# Designing a nanobody against the bacterial RNA-binding protein KhpA

Target, KhpA: MSDVLELISYIVVNLVDHPEAVQIQKLERDGEEVYRLSVHADDLGQVIGKGGQTARAVRALLQAVGAKRNRYYGFEIAEENQ

Starting nanobody, numbered sequentially along the chain: QVQLQESGGGLVQAGGSLRLSCAASGHTYSIKLMGWFRQAPGKEREFVGAILVIIGRTSYADSVKDRFTISRDNAKNTVYLEMNNLKPEDTAVYYCAAQLGFFRLGSFRERPDYWGQGTQVTVSS

Backbone model:
Amino acid sequence: MSDVLELISYIVVNLVDHPEAVQIQKLERDGEEVYRLSVHADDLGQVIGKGGQTARAVRALLQAVGAKRNRYYGFEIAEENQ
Amino acid sequence: QVQLQESGGGLVQAGGSLRLSCAASGHTYSIKLMGWFRQAPGKEREFVGAILVIIGRTSYADSVKDRFTISRDNAKNTVYLEMNNLKPEDTAVYYCAAQLGFFRLGSFRERPDYWGQGTQVTVSS
Repeated sequence: MSDVLELISYIVVNLVDHPEAVQIQKLERDGEEVYRLSVHADDLGQVIGKGGQTARAVRALLQAVGAKRNRYYGFEIAEENQ
Repeated sequence: QVQLQESGGGLVQAGGSLRLSCAASGHTYSIKLMGWFRQAPGKEREFVGAILVIIGRTSYADSVKDRFTISRDNAKNTVYLEMNNLKPEDTAVYYCAAQLGFFRLGSFRERPDYWGQGTQVTVSS
């Protein structure tokens, strides 16, 4: 449980310029664990990546870890859309 | 449980330099971020800067960028704030703060896990 959070945390803090604004929450949706990342607005592009490629890479990694464990781990990035 | 103790505050002339120290004790292995905040008279407490403890990367508020430097002595669990080219506007109580992880409600900038007691910095013109 905490190892997935530590993995996401380590990746994210190495991508952002404002680690002081980072927080990660674990949510449960439809019985599945989803990790929701919040970052400084100026860091959104870095964690999403061009064309979403960075976010997709994180999701692919979590899917591979989940497959090994017969689990699903979701990942989403909180955006400041009202 | 983590305890933080600041030192090094005092009176300094405008244009001068000062180095603050923050010694961490207790369960220091769990600390992921350390940093500094300040509160001037009549103003709200504001973020000054932070350091990622393990990898040593730093981040600063725009108002102090290029004048202040945060560093860490891993052997002593001590973080420093080196303040250069000080201005009267830098006059404030400076607080050390620490955060254990990123799984939490609120970021470091909003609510660190631990605070020091503060040390006064006064910059005279």

All structures and outcomes here are computed, so every statement about binding is a prediction rather than a measurement.

## Trial 1: F103L and L105H

Q: In the binder's CDR3, F103 rests against target L5, Q25 and K26, while L105 grazes target Q23 and Q25. What do F103L and L105H do together?

A: The pair comes out ahead in the prediction and becomes the baseline. L103 keeps the same partners, and H105 packs against target Q25 and hydrogen-bonds to it. A polar ring plausibly suits that glutamine better than leucine does, though neither mutation is tested alone.

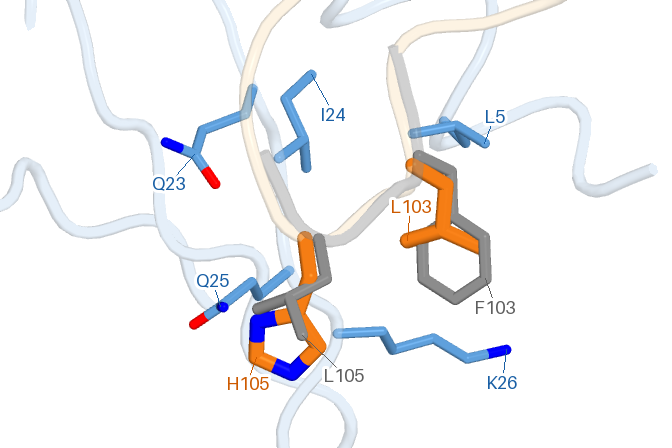
F103L and L105H beside target L5 and Q23 to K26, with old side chains gray, new ones orange and target residues blue. In every panel, a dashed line is a polar contact in that particular model; a bond that most other predictions lack is treated as absent in the text.

## Trial 2: L52V

Q: Binder L52, in CDR2, lies against target V13 and P19. How does the shorter valine of L52V fare?

A: It comes out ahead in the prediction and joins the baseline. V52 retains both contacts, and binder I55 now reaches target V13 and N14. The smaller side chain may let the loop settle closer while keeping this patch hydrophobic.

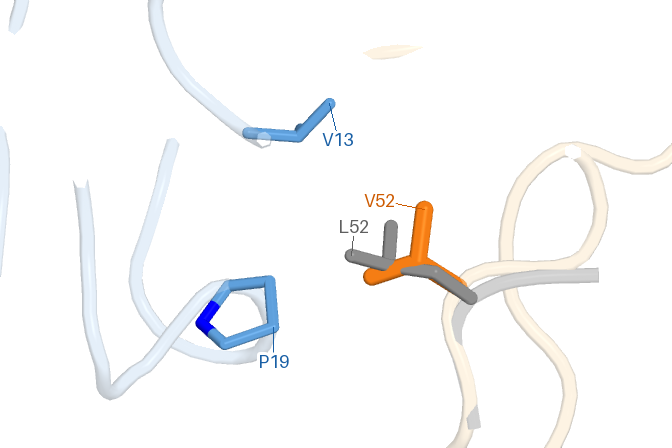
L52V beside target V13 and P19.

## Trial 3: S59Y and H105Q

Q: Binder S59, in CDR2, hydrogen-bonds to target E20 and the backbone of target D17; binder H105 bonds to target Q25. What follows from S59Y with H105Q?

A: The prediction puts this pair far behind, so the baseline stays. Y59 trades its hydrogen bonds for packing on target D17 and P19, and Q105 only brushes the target. Binder L33 also loses target P19, and binder R57 loses target V16 and D17. Crowding by tyrosine is plausible, but this trial cannot separate the mutations.

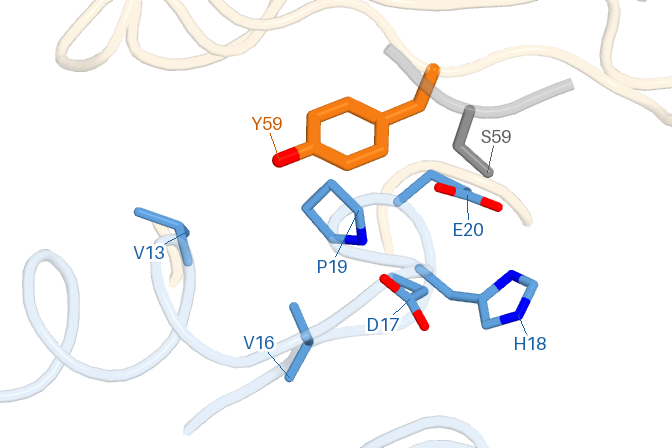
S59Y beside target V13 and V16 to E20.

## Trial 4: F102D

Q: Binder F102, in CDR3, packs against target S9, V13, V22 and I24, and forms a backbone hydrogen bond with I24. What happens with F102D?

A: It comes out far behind in the prediction. D102 merely skims target L5, and the backbone bond is gone. Contacts rearrange elsewhere, with binder K32 losing its salt bridge to target E6. A charged carboxylate is probably a poor match for this largely hydrophobic patch.

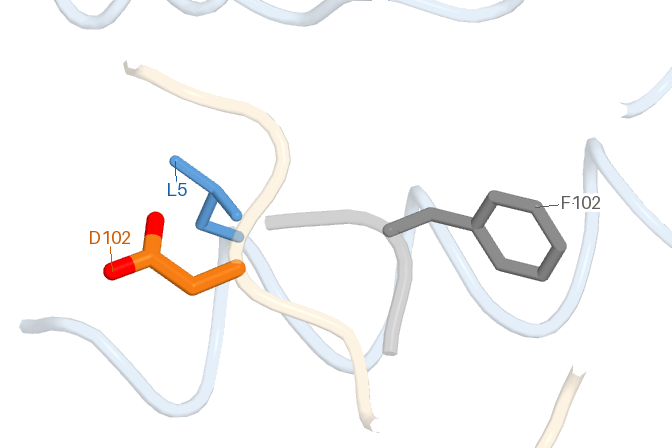
F102D near target L5, with the old binder laid onto the new pose.

## Trial 5: A50V and R57T

Q: In CDR2, binder A50 grazes target E20, while binder R57 hydrogen-bonds to the backbone of target V16 and forms a salt bridge with target D17. How do A50V and R57T compare?

A: Together they land far behind in the prediction. V50 packs against E20, but T57 hardly reaches V16, and binder I55 loses target Y10. Threonine lacks arginine's length and charge, a likely cost, although valine may contribute too.

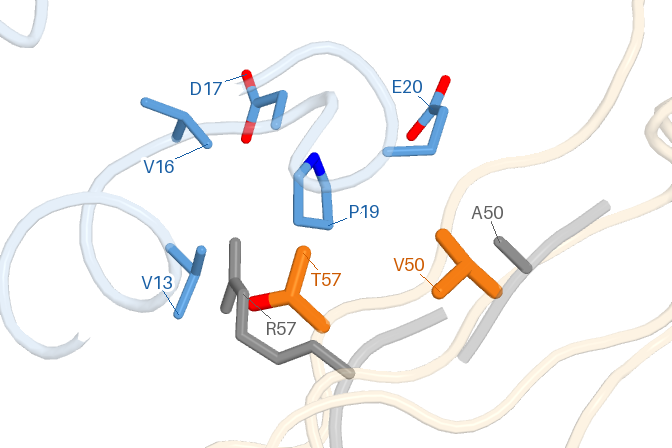
R57T and A50V beside target V13, V16, D17, P19 and E20.

## Trial 6: A50G and R109K

Q: Binder A50 lightly touches target E20, which binder R109 in CDR3 holds through packing, a backbone hydrogen bond and a salt bridge. What comes of A50G with R109K?

A: This design comes out behind in the prediction. G50 has no stable contact, K109 keeps the packing and backbone bond but loses the salt bridge, and binder S59 releases target D17. Lysine may not reproduce arginine's geometry, or glycine may loosen CDR2.

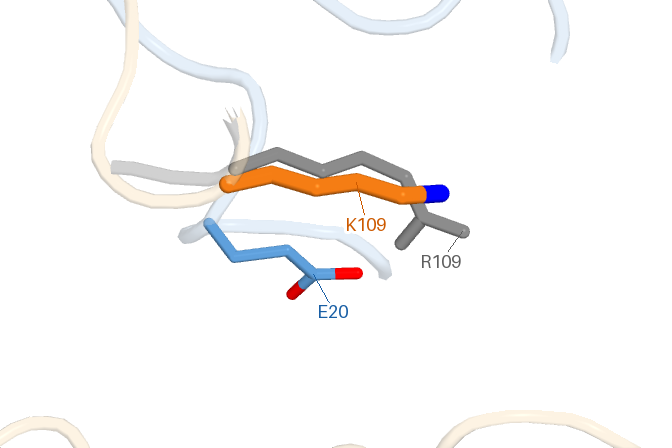
R109K beside target E20.

## Trial 7: F102L

Q: Binder F102 covers target S9, V13, V22 and I24. Where does F102L, another hydrophobic side chain, leave the design?

A: Behind the baseline in the prediction. L102 loses V13 but keeps the other partners and the backbone bond. Despite new contacts from binder R57 to target N14 and binder L103 to target I24, leucine seems to fill this patch less fully than the aromatic ring.

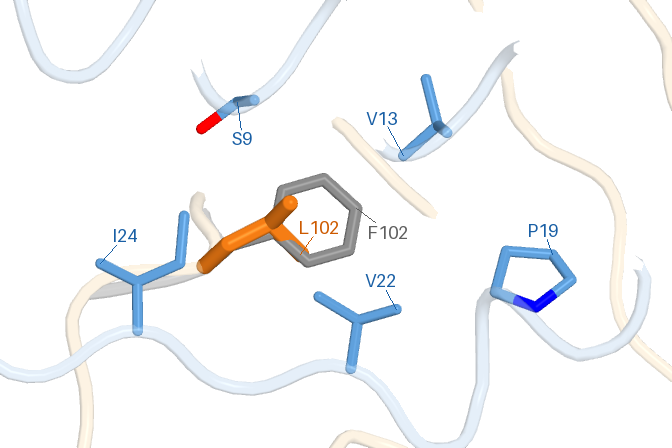
F102L beside target S9, V13, P19, V22 and I24.

## Trial 8: L33F

Q: Binder L33, in CDR1, sits against target P19. What does the larger ring of L33F bring?

A: The design falls far behind in the prediction. F33 touches both P19 and target E20, but binder S59 loses its bond to the target D17 backbone. The extra bulk may disturb the neighbouring polar contacts.

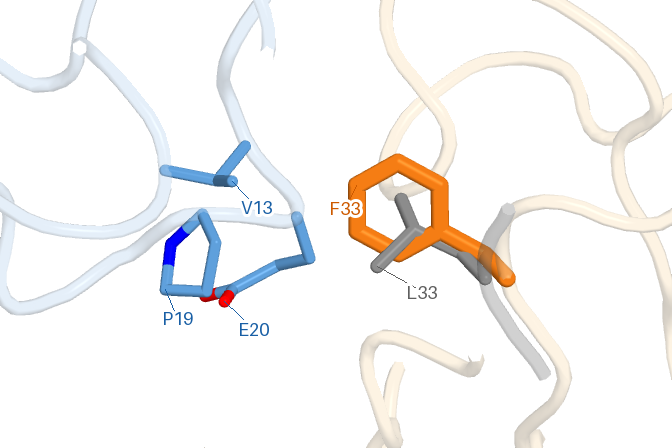
L33F beside target V13, P19 and E20.

## Trial 9: R104K and E110D

Q: In CDR3, binder R104 shares a backbone hydrogen bond with target I24, and binder E110 brushes target Q23. R104K and E110D both preserve charge; how do they fare?

A: They come out behind in the prediction. K104 keeps the backbone bond, while D110 has no lasting contact. So small a change in contacts does not explain the result.

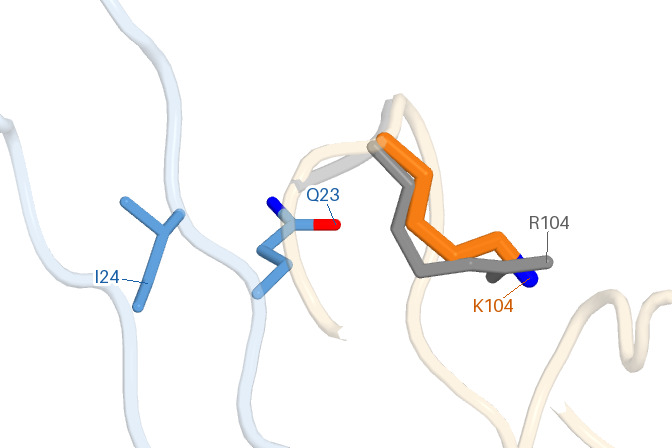
R104K beside target Q23 and I24.

## Trial 10: G106Y

Q: The backbone of binder G106, in CDR3, hydrogen-bonds to target Q23. What happens when G106Y adds a large side chain?

A: The prediction is about level, and the baseline is kept. Y106 makes only glancing contact with Q23, but the backbone of binder H105 now bonds to it, perhaps compensating.

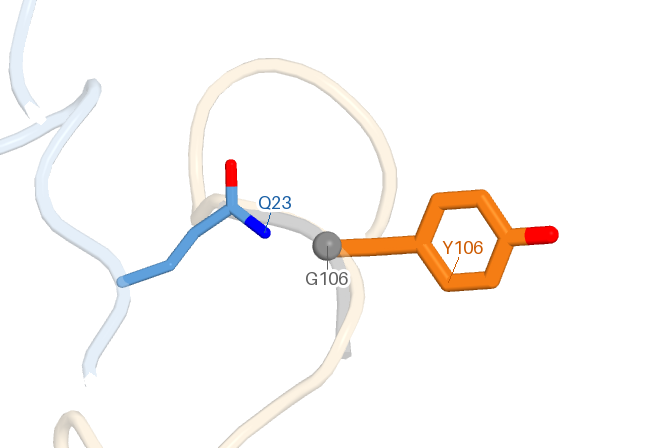
G106Y beside target Q23.

## Trial 11: K32L and R109N

Q: Binder K32, in CDR1, forms a salt bridge with target E6, as binder R109 does with target E20. What is the effect of K32L with R109N?

A: The pair comes out far behind in the prediction. L32 packs against target S9, Y10 and V13, and N109 keeps the packing and backbone bond to E20, but both salt bridges vanish. Binder I55 also loses target Y10 and V13, and binder S59 loses target D17. Removing positive charges opposite acidic residues probably hurts, though each mutation's share is unknown.

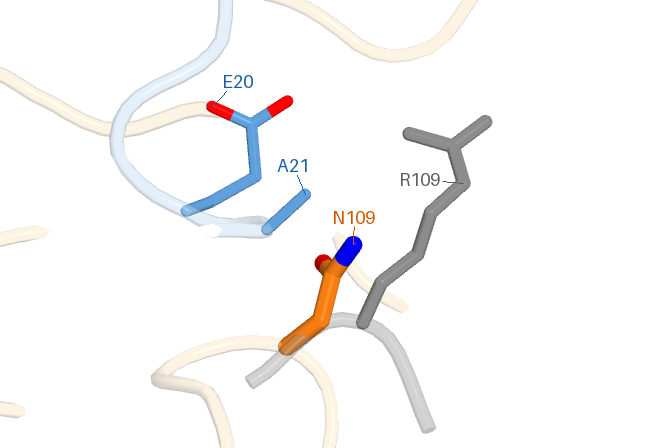
R109N beside target E20 and A21.

## Trial 12: F102H and F108N

Q: Binder F102 occupies the patch around target V13 and V22, while binder F108, also in CDR3, packs on target E20 and bonds to its backbone. What do F102H and F108N do?

A: They finish far behind in the prediction. No reliable binding arrangement emerges, so new contacts cannot be assigned. Making both hydrophobic side chains polar may remove too much packing.

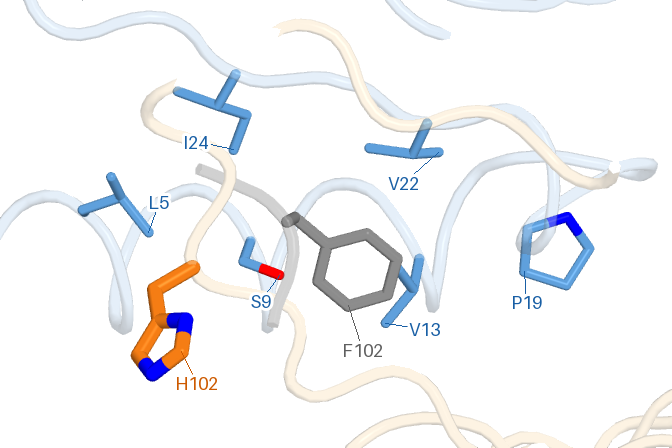
F102H with target L5, S9, V13, P19, V22 and I24.

## Trial 13: R57H

Q: Binder R57 reaches the backbone of target V16 and the charge of target D17. How does R57H compare?

A: Histidine comes out behind in the prediction. It packs against target P19 but makes neither of arginine's interactions. As with threonine, a shorter, largely uncharged side chain appears unable to replace them.

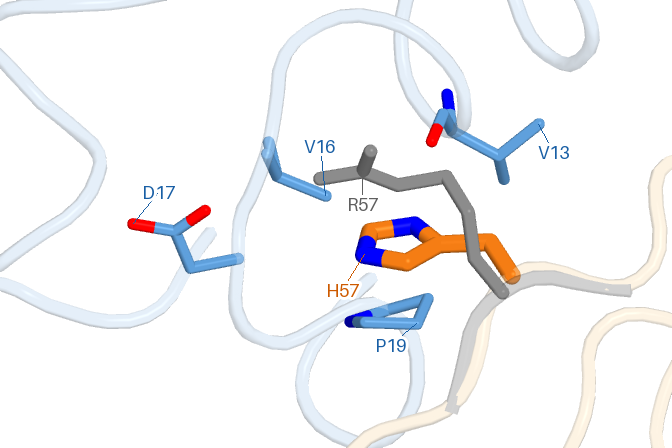
R57H beside target V13, V16, D17 and P19.

## Trial 14: S59Y

Q: Binder S59 hydrogen-bonds to target E20 and the target D17 backbone. What does S59Y do with binder H105 left in place?

A: Alone, it also comes out far behind in the prediction. Y59 again packs on target D17 and P19 without serine's bonds, and binder L33 loses P19. This mutation is enough for a large setback, suggesting that the site suits a small polar side chain.

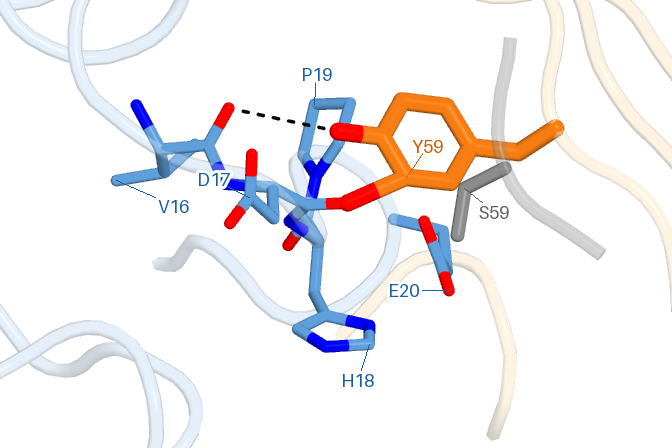
S59Y beside target V16 to E20.

## Trial 15: F102L and L103F

Q: Binder F102 covers target S9, V13, V22 and I24, and binder L103 meets target L5, Q25 and K26. What if F102L and L103F exchange their side chains?

A: The exchange comes out far behind in the prediction, and the binder shifts. F103 moves onto target S9, V13, V22 and Q23, leaving L102 on target L5, while binder V52 and I55 lose V13. The patch seems to draw in the phenylalanine, pulling the loop out of register.

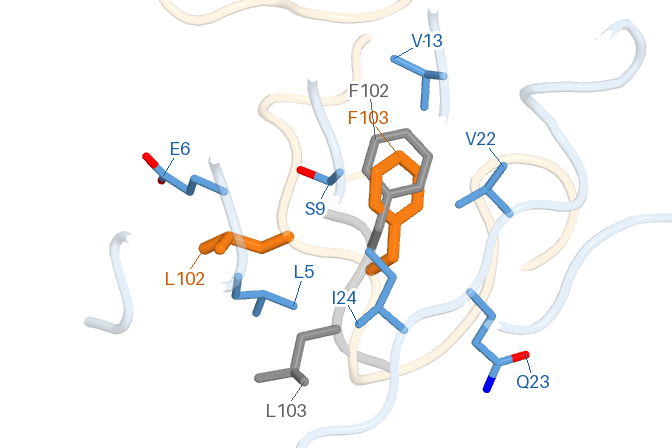
L103F and F102L beside target L5, E6, S9, V13 and V22 to I24.

## Trial 16: F108Y

Q: Binder F108 packs against target E20 and shares a backbone hydrogen bond with it. What does the added hydroxyl of F108Y do?

A: It leaves the design behind in the prediction. Y108 keeps both interactions, and binder R57 gains a bond to the target N14 backbone, so the contacts offer no clear explanation.

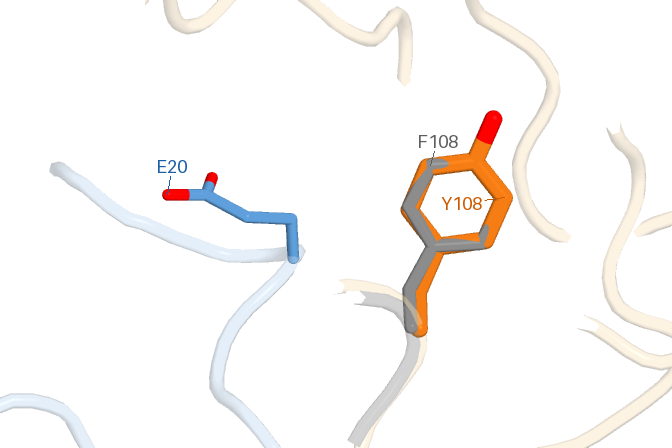
F108Y beside target E20.

## What the predictions favor

The best design is the baseline from trial 2, carrying L52V, F103L and L105H. It comes out far ahead of the start in the prediction, with a moderately confident modelled interface.

Final nanobody: QVQLQESGGGLVQAGGSLRLSCAASGHTYSIKLMGWFRQAPGKEREFVGAIVVIIGRTSYADSVKDRFTISRDNAKNTVYLEMNNLKPEDTAVYYCAAQLGFLRHGSFRERPDYWGQGTQVTVSS

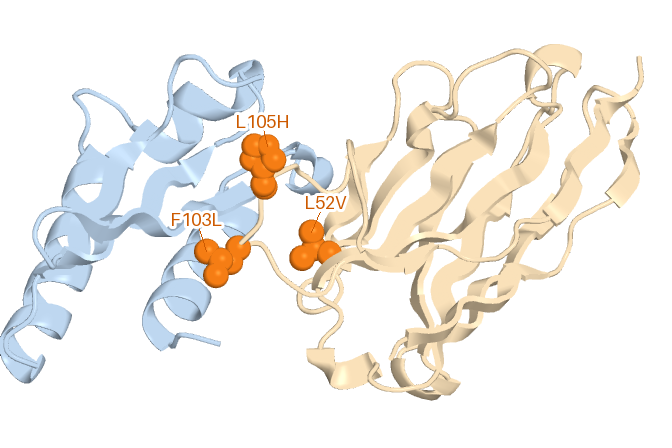
The final complex, with the target pale blue, the binder pale orange and side chains that differ from the start as orange spheres.

The predictions favor phenylalanine at binder position 102, covering target S9, V13, V22 and I24, with CDR3 backbone bonds to target E20, Q23 and I24. Leucine at 103 with histidine at 105 suits target L5, Q25 and K26, and phenylalanine is preferred to tyrosine at 108. Around target V13 and P19, modest hydrophobic side chains do best: binder L33 and V52, supported by I55.

The target's acidic residues call for polar partners: binder R57 for target D17, and the small binder S59 for target E20 and the D17 backbone. Binder K32 and R109, paired with target E6 and E20, also look worth keeping, though they are changed only alongside other mutations.

The predictions argue against bulky rings at binder positions 33 and 59, shorter replacements for R57, and a smaller or charged residue at 102.